Nanobody substitutions against a Heimdallarchaeum THUMP domain-containing protein

A loop aspartate stands out at this site on the Heimdallarchaeum THUMP domain-containing protein: the starting nanobody holds it by both side chain and backbone. All structures and binding effects here come from a prediction model, not from experiments.

Target: MNEKNGLVISSARNFERSASSEVYYALTELLGYDDVTVYPVKKISGLSLAFFEQDSVTTLELLTRLVESDPSIFRFCLKLVPFQYEMSSSLDNFEQIGSLLSSKISSEHSWKILLRRRHTQLDRKSIISSIALKIANGKVDLENPDLIIIVEVIGQWSYVGLSPFSELSLSQYVHEQEFDDFSF

Starting nanobody: QVQLQESGGGLVQAGGSLRLSCAASGRTYGLYAMGWFRKAPGKEREFVAAINLKGGTIYYADSVKGRFAFSRDNAKNTVYLQMNSLKPEDTAVYYCVAAVGKKHILLFRDILAYWGQGTQVTVSS

The predicted pose of the binder on its target:
């Protein structure tokens, strides 16, 4: 289990490289980040990963500000999801991350787990139980949590984040442009 | 996601000294730089001093070189600005700033950085 800040990038099938290029440009040219890596996930359509040195939640906040100022920045990227940890996909590692996150959640906070799985045989309830049973602080709130434990299981690798929000959704900007291009 | 809290401002006579503090909290992992800007009535916001958090290089505006000293406490995510030989022209609201990306320390866009609320420094003659 390694601390690795990054984003899970969603796009339409066949637009993975275009979405990766957009995110790379935003991180390097607009935010001024060094040492950025962005690439499509092999054998999984519509999915790419970005890695960088800066906090992923802070990064996504800044990207939100940029998009609000200029909605045309992203034309192919549909969604960005922040994470701070990379691990191999195993219940033991989910227990370990649960214990680590327990120390980062205060008794004053509420939380929920938001799990997405791709290309895995790991059971949903088993993943959630492995994490949740290790969290001793705060209270579960499925509707209005203060913090979201984001879990993205992508084959043999999993990406986990603790965040006050689950994502930056860009589909309203991308679909709107595509719709205008197909004007009838 | 980054909160900055300034302290140490106040009223001082010309030739006096003040020490400003800025504590960073929240999601501070990977910040590129911290620094100080100031805004005087009727003037544009101007750069005062900054540190590159990765290399420790400190930058000063020409107007404050030799009078102001920038320092940091790595253990507390805190930076300081020691202001000596203060002049009435130094009267301003002093803002702590944190820059996330390399390109933003001197020529940055407000929306790409985090700012404190400011602390008033008044130098009387």
């Amino acid at each position: 289990m390694n601390e690795k800040n990054g984003l899970v990038i969603s796009s339409a099938r066949n637009f993975e490289r275009s979405a990766s290029s957009e995110v790379y440009y935003a991180l390097t040219e607009l935010l001024g980040y060094d040492d950025v890596t962005v690439y499509p996930v092999k054998k999984i359509s519509g999915l790419s990963l970005a890695f960088f040195e800066q906090d992923s939640v802070t990064t996504l906040e800044l990207l939100t500000r940029l998009v609000e100022s200029d909605p045309s920045i992203f034309r192919f990227c549909l969604k960005l999801v922040p994470f701070q940890y990379e691990m191999s996909s195993s219940l033991d590692n989910f227990e370990q991350i649960g214990s680590l996150l327990s120390s980062k959640i205060s008794s004053e906070h509420s939380w929920k787990i938001l799990l997405r799985r791709r290309h895995t045989q790991l059971d949903r309830k088993s993943i959630i139980s492995s994490i949740a049973l290790k969290i001793a602080n705060g209270k579960v709130d499925l509707e209005n949590p203060d913090l979201i434990i984001i879990v993205e299981v992508i084959g043999q690798w999993s990406y986990v984040g603790l965040s006050p929000f689950s994502e930056l959704s860009l589909s309203q900007y991308v679909h709107e442009q595509e719709f205008d291009d197909f004007s009838f | 996601q980054v909160q900055l809290q300034e302290s140490g401002g106040g009223l001082v006579q010309a030739g006096g000294s003040l020490r400003l503090s800025c504590a960073a909290s929240g999601r501070t992992y990977g910040l590129y730089a911290m620094g100080w800007f100031r805004k005087a009535p009727g003037k544009e916001r101007e750069f005062v001093a900054a540190i590159n958090l990765k290399g420790g290089t400190i930058y000063y505006a020409d107007s404050v070189k030799g009078r102001f000293a920038f320092s940091r406490d790595n253990a507390k995510n805190t930076v300081y600005l020691q202001m000596n030989s203060l002049k009435p022209e130094d009267t301003a609201v002093y803002y702590c700033v944190a820059a996330v990306g390399k390109k933003h320390i001197l020529l940055f866009r407000d929306i790409l950085a985090y700012w404190g609320q400011g602390t008033q420094v008044t130098v009387s003659s």

Nanobody numbering is sequential. Binder CDR1 meets that aspartate, Asp55, while CDR3 spans the target's Gly32–Asp34 loop and the helix bearing Glu61 and Arg65. Each mutant is built on the reference, the best design so far.

1. The p.Gly30Ser + p.Lys103Arg mutant is set against the reference, and its predicted binding is about the same. In CDR1, Ser30 gains contact with target Gln54 and a hydrogen bond to the Asp55 backbone. In CDR3, Arg103 lacks the lysine's salt bridge to target Glu29, and other CDR1 contacts slip. Gains and losses may cancel; neither substitution is kept.

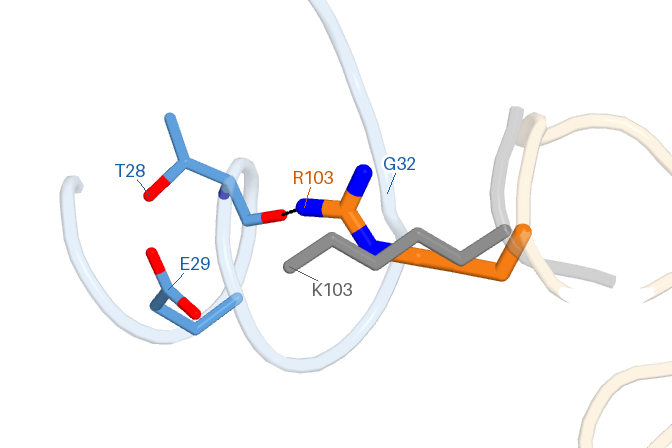
Binder p.Lys103Arg near target Glu29 and Gly32, with the old side chain gray, the new one orange and target residues blue. These views use one predicted model apiece and draw its polar contacts as dashes; the text counts only contacts that most of the models share.

2. According to the prediction, p.Lys102Gln + p.Ala113Gln binds far worse than the reference. The model finds no reliable placement. Neutral glutamine cannot reproduce the salt bridge from Lys102 to target Asp34, and added bulk at 113 might disturb the backbone bond to target Arg65. Either could be responsible.

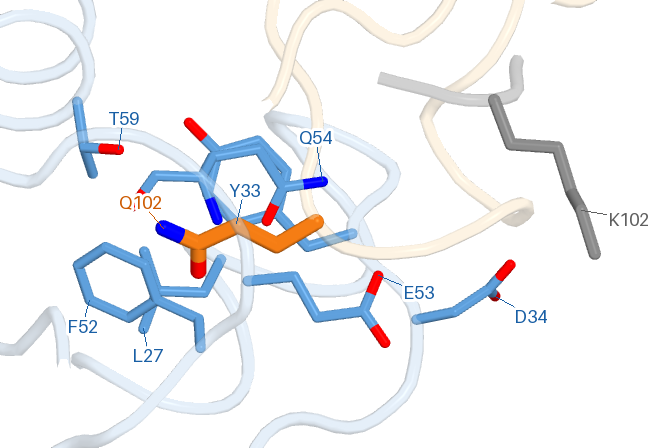
Binder p.Lys102Gln overlaid on the reference pose, near target Tyr33 and Asp34.

3. The p.Tyr29Phe mutant, set against the reference, is a roughly equivalent binder in the model. Without the hydroxyl, this CDR1 ring stops leaning on target Asn5 and Asp55 but retains Glu53 and the backbone bond to Asp55. The hydroxyl seems dispensable in this background, and the reference stands.

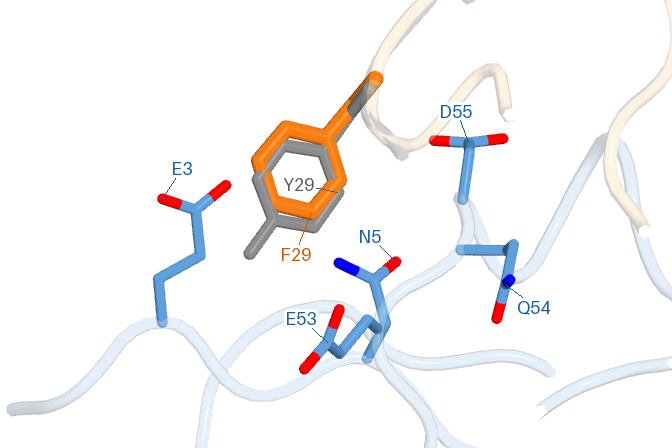
Binder p.Tyr29Phe beside target Asn5, Glu53 and Asp55.

4. The p.Tyr29Phe + p.Lys102Thr mutant is expected to bind much less strongly. Its position on the target is uncertain. Since Phe29 alone is tolerated on this reference, suspicion falls on Thr102 or the combination. Short, beta-branched threonine may struggle to reach target Asp34.

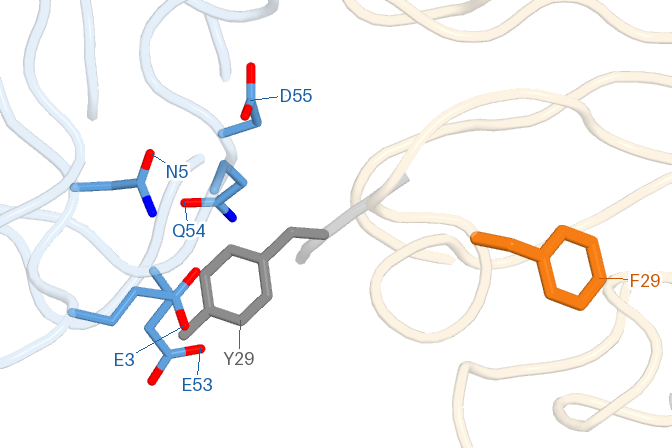
Binder p.Tyr29Phe overlaid on the reference pose, near target Glu53 and Asp55.

5. Predicted binding after p.Lys102Arg is stronger. Arginine preserves the salt bridge to target Asp34 and the backbone bond to Gly32, and now also rests against that glycine. Its broad guanidinium group plausibly fits this loop better, although binder Tyr29 loses some packing. This becomes the reference.

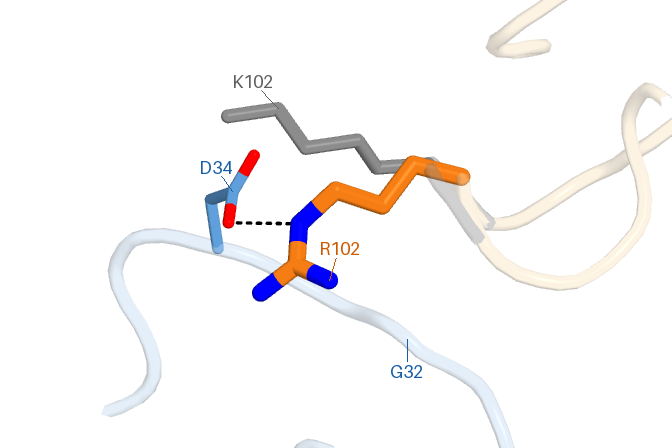
Binder p.Lys102Arg with target Gly32 and Asp34.

6. Compared with the new reference, p.Tyr29Phe + p.Val100Phe is computed to be far inferior. No dependable complex emerges. In the reference, CDR3's Val100 nestles among target Tyr33, Gln54, Thr58 and Leu62, while binder Tyr29 helps hold the Glu53–Asp55 stretch. Both changes border that stretch, and this mutant cannot separate them.

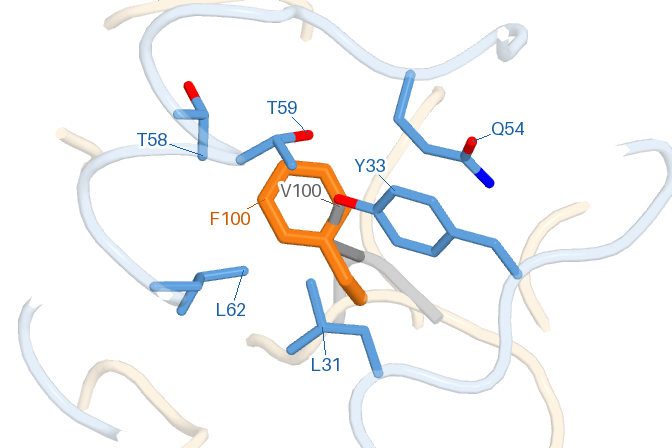
Binder p.Val100Phe among target Tyr33, Gln54, Thr58 and Leu62.

7. The prediction has p.Val100Phe + p.Arg102Ile binding far worse than the reference. Phe100 keeps the valine's packing partners, though not its backbone bond to target Gln54. Ile102 makes no lasting contact, giving up target Gly32 and Asp34, and binder Gln1 lets go of the helix. A hydrocarbon side chain offers a carboxylate nothing, so Ile102 is the likelier cause.

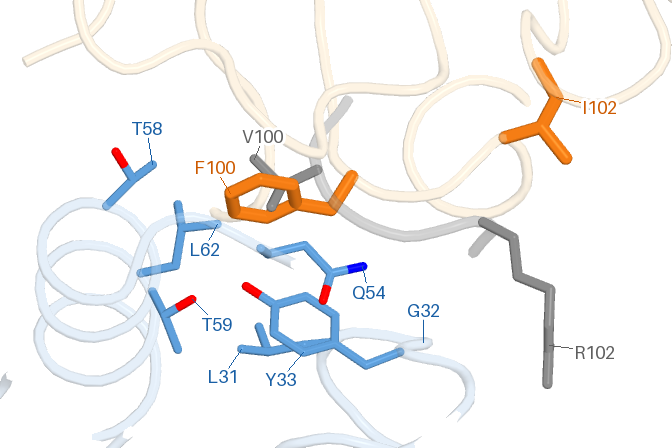
Binder p.Val100Phe + p.Arg102Ile near target Gly32, Tyr33, Gln54 and Leu62.

8. Against the reference, p.Val100Phe + p.Leu107Thr is a stronger predicted binder. Phe100 lies against target Gln54 and Thr58 with the backbone bond to Gln54 intact, and binder Tyr114 gains contact with target Arg65. CDR3 position 107 has no consistent target contact before or after, so any effect there is probably indirect. The contacts do not clearly explain the gain; both substitutions carry forward.

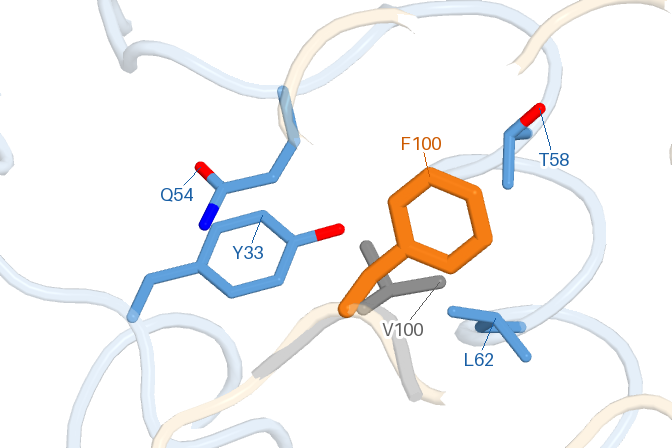
Binder p.Val100Phe with target Tyr33, Gln54, Thr58 and Leu62.

9. The p.Leu112Phe + p.Tyr114Phe mutant probably binds much less strongly, by the model's estimate. Late in CDR3, Phe112 keeps target Leu66 and adds Leu31, but Phe114 loses both packing and the hydrogen bond with target Glu61. The missing hydroxyl is a plausible cause, though the larger residue at 112 could also strain the fit.

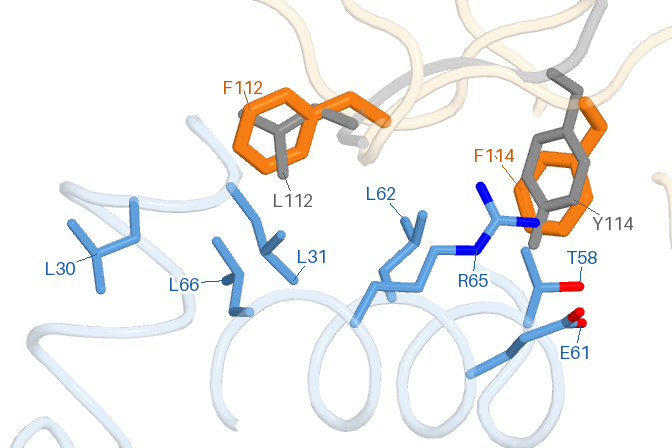
Binder p.Leu112Phe + p.Tyr114Phe near target Leu31, Glu61, Arg65 and Leu66.

10. Modelled binding after p.Ile111Leu + p.Leu112Gly is far weaker. The nanobody has no convincing placement. Both original side chains cover target Leu66, and the Ile111 backbone bonds to target Arg65. Glycine removes part of that hydrophobic cover and loosens the loop, which may matter more than the conservative change at 111.

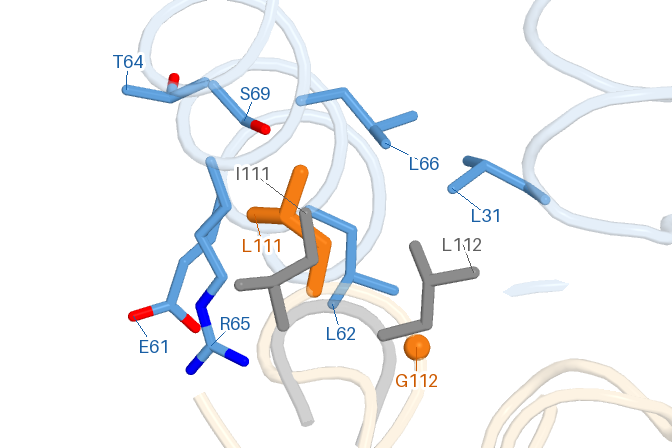
Binder p.Ile111Leu + p.Leu112Gly overlaid on the reference pose, near target Arg65 and Leu66.

11. Measured against the reference in the model, p.Gly101Asn is far inferior. The docking becomes unreliable. This CDR3 glycine only grazes target Leu31, Gly32 and Tyr33, but it sits between two contacting residues. There may be no room for a side chain, or the turn may need glycine's backbone freedom.

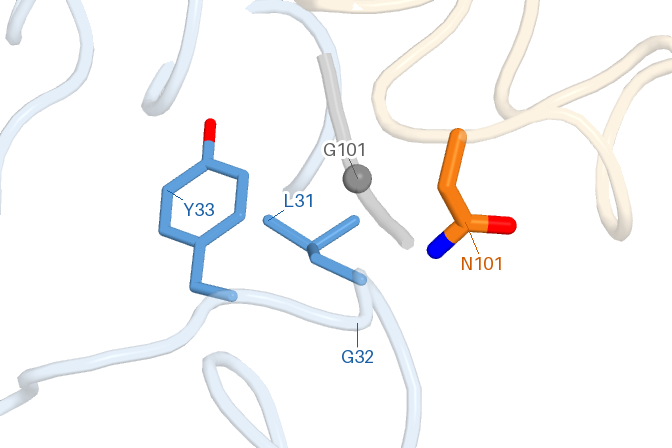
Binder p.Gly101Asn overlaid on the reference pose, beside target Leu31, Gly32 and Tyr33.

12. According to the prediction, p.Gly30Ile + p.Ile111Met binds much worse than the reference. The model cannot settle on a complex. Gly30 skims target Glu53 and Gln54, where serine fits earlier but bulky isoleucine may not. Flexible methionine could also cover target Leu66 less firmly than Ile111 does. Neither effect is isolated.

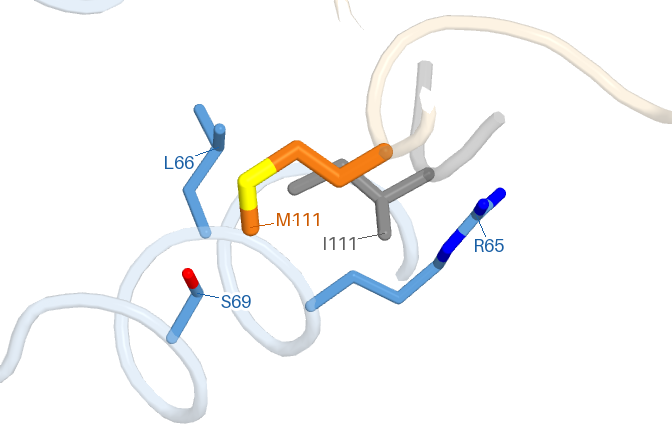
Binder p.Ile111Met near target Arg65, Leu66 and Ser69.

13. The p.Tyr29Phe mutant, set against the current reference, is a far weaker predicted binder. Tyr29 lies against target Glu53 and Gln54 and bonds to the Asp55 backbone; Phe29 holds none of these. The same substitution is neutral in mutant 3, so its effect apparently depends on the CDR3 changes made since. It may also contribute to the loss in mutant 6.

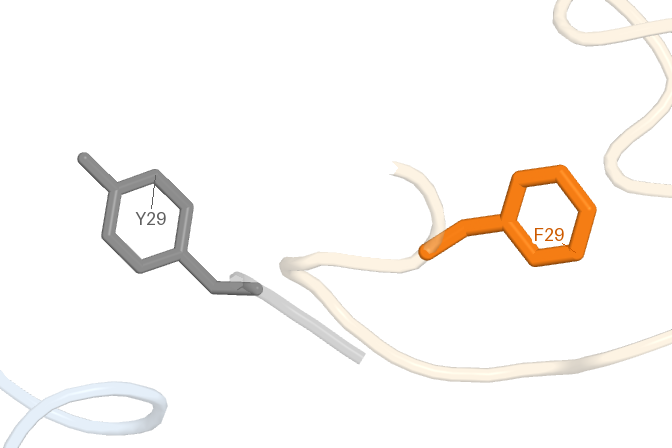
Binder p.Tyr29Phe, with the previous binder overlaid on the mutant's pose.

14. The p.Arg27Tyr + p.Tyr114Met mutant is expected to bind far less strongly. No trustworthy pose results. CDR1's Arg27 forms a salt bridge with target Asp55, a hydrogen bond to the Leu162 backbone and, through its own backbone, a bond to Thr58. Tyrosine lacks that charge, while Met114 lacks the ring and hydroxyl that engage target Glu61. Either loss might suffice.

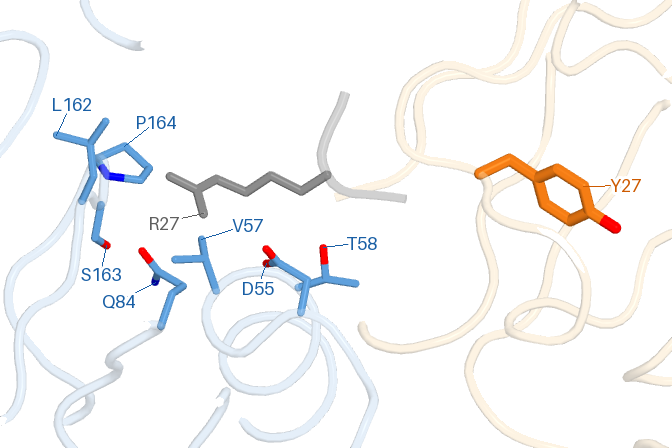
Binder p.Arg27Tyr overlaid on the reference pose, near target Asp55, Val57 and Leu162.

15. Computed binding after p.Arg102Asn + p.Ala113Ser is stronger. Asn102 trades the salt bridge for a hydrogen bond to target Asp34, keeps the backbone bond to Gly32 and sits against that glycine. Ser113 preserves the backbone bond to target Arg65. Binder Tyr29 and Phe100 regain target Asn5 and Tyr33, respectively. Charge at 102 thus appears optional, though neither substitution can claim the gain alone. Both join the reference.

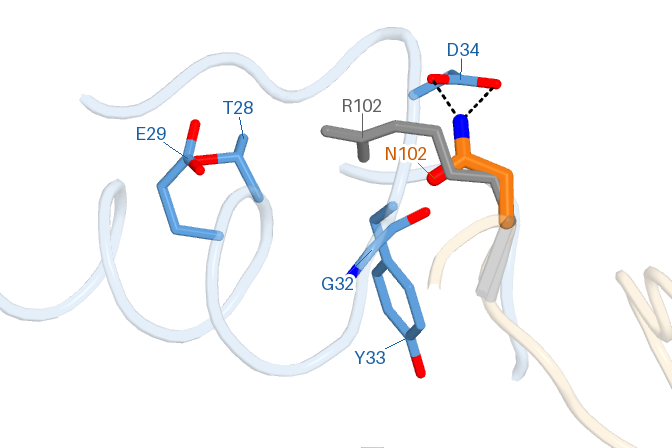
Binder p.Arg102Asn with target Gly32, Tyr33 and Asp34.

16. The p.Ile111His mutant is set against the reference, and its predicted binding is inferior. Ile111 presses against target Arg65 and Leu66, with a backbone bond to Arg65. His111 loses that bond and merely brushes the helix. A flat, polar ring probably suits this patch less well than a branched aliphatic chain.

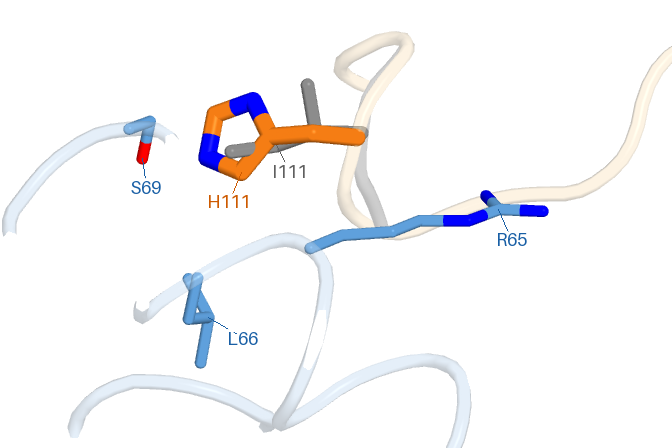
Binder p.Ile111His near target Arg65, Leu66 and Ser69.

17. In the prediction, p.Arg27Leu binds far worse than the reference. The model no longer places the nanobody with confidence. Leucine could plausibly still touch target Val57, but it cannot pair with Asp55 or donate a side-chain hydrogen bond to the Leu162 backbone. This single change suggests that the arginine's polar tip is an anchor.

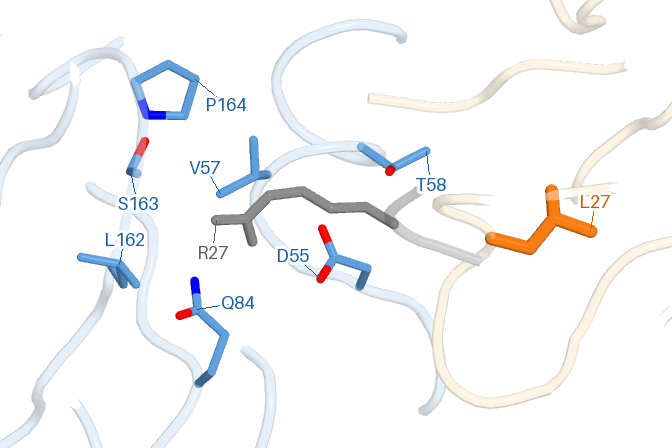
Binder p.Arg27Leu overlaid on the reference pose, near target Asp55, Val57 and Leu162.

The best design is mutant 15, which carries p.Val100Phe + p.Lys102Asn + p.Leu107Thr + p.Ala113Ser relative to the start. It is predicted to bind far better than the starting nanobody, with a confidently modelled interface.

Final nanobody: QVQLQESGGGLVQAGGSLRLSCAASGRTYGLYAMGWFRKAPGKEREFVAAINLKGGTIYYADSVKGRFAFSRDNAKNTVYLQMNSLKPEDTAVYYCVAAFGNKHILTFRDILSYWGQGTQVTVSS

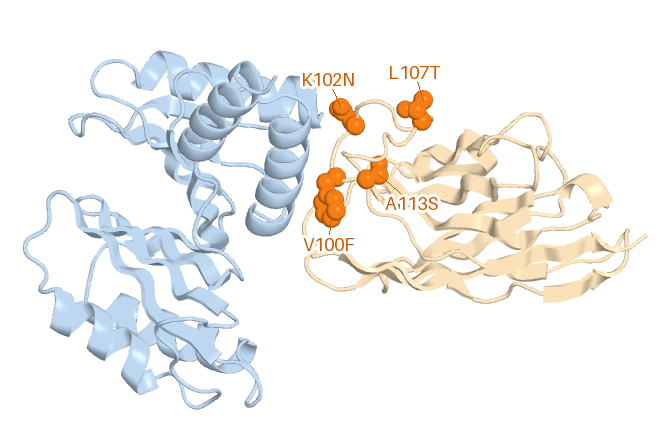
The final complex, with the target pale blue, the binder pale orange and side chains that differ from the start as orange spheres.

For this target, the predictions favor binder Arg27 against target Asp55 and the Leu162 backbone, with binder Tyr29 along the target's Glu53–Asp55 stretch. In CDR3, they favor valine or phenylalanine at 100 beside target Gln54, glycine at 101, and a residue at 102 that bonds to both target Gly32 and Asp34. Arginine does this, as does the best design's asparagine. Along the target helix, they favor aliphatic binder residues at 111 and 112 over Leu66, a small residue at 113 whose backbone meets Arg65, and tyrosine at 114 for Glu61.

The clearest things to avoid in the binder are losing Arg27, replacing Gly101 with asparagine, putting histidine at 111, and removing the Tyr29 hydroxyl once CDR3 has changed. Glutamine, threonine and isoleucine at 102, isoleucine at 30, and replacements at 112 or 114 also look unfavorable, but that evidence comes only from paired substitutions.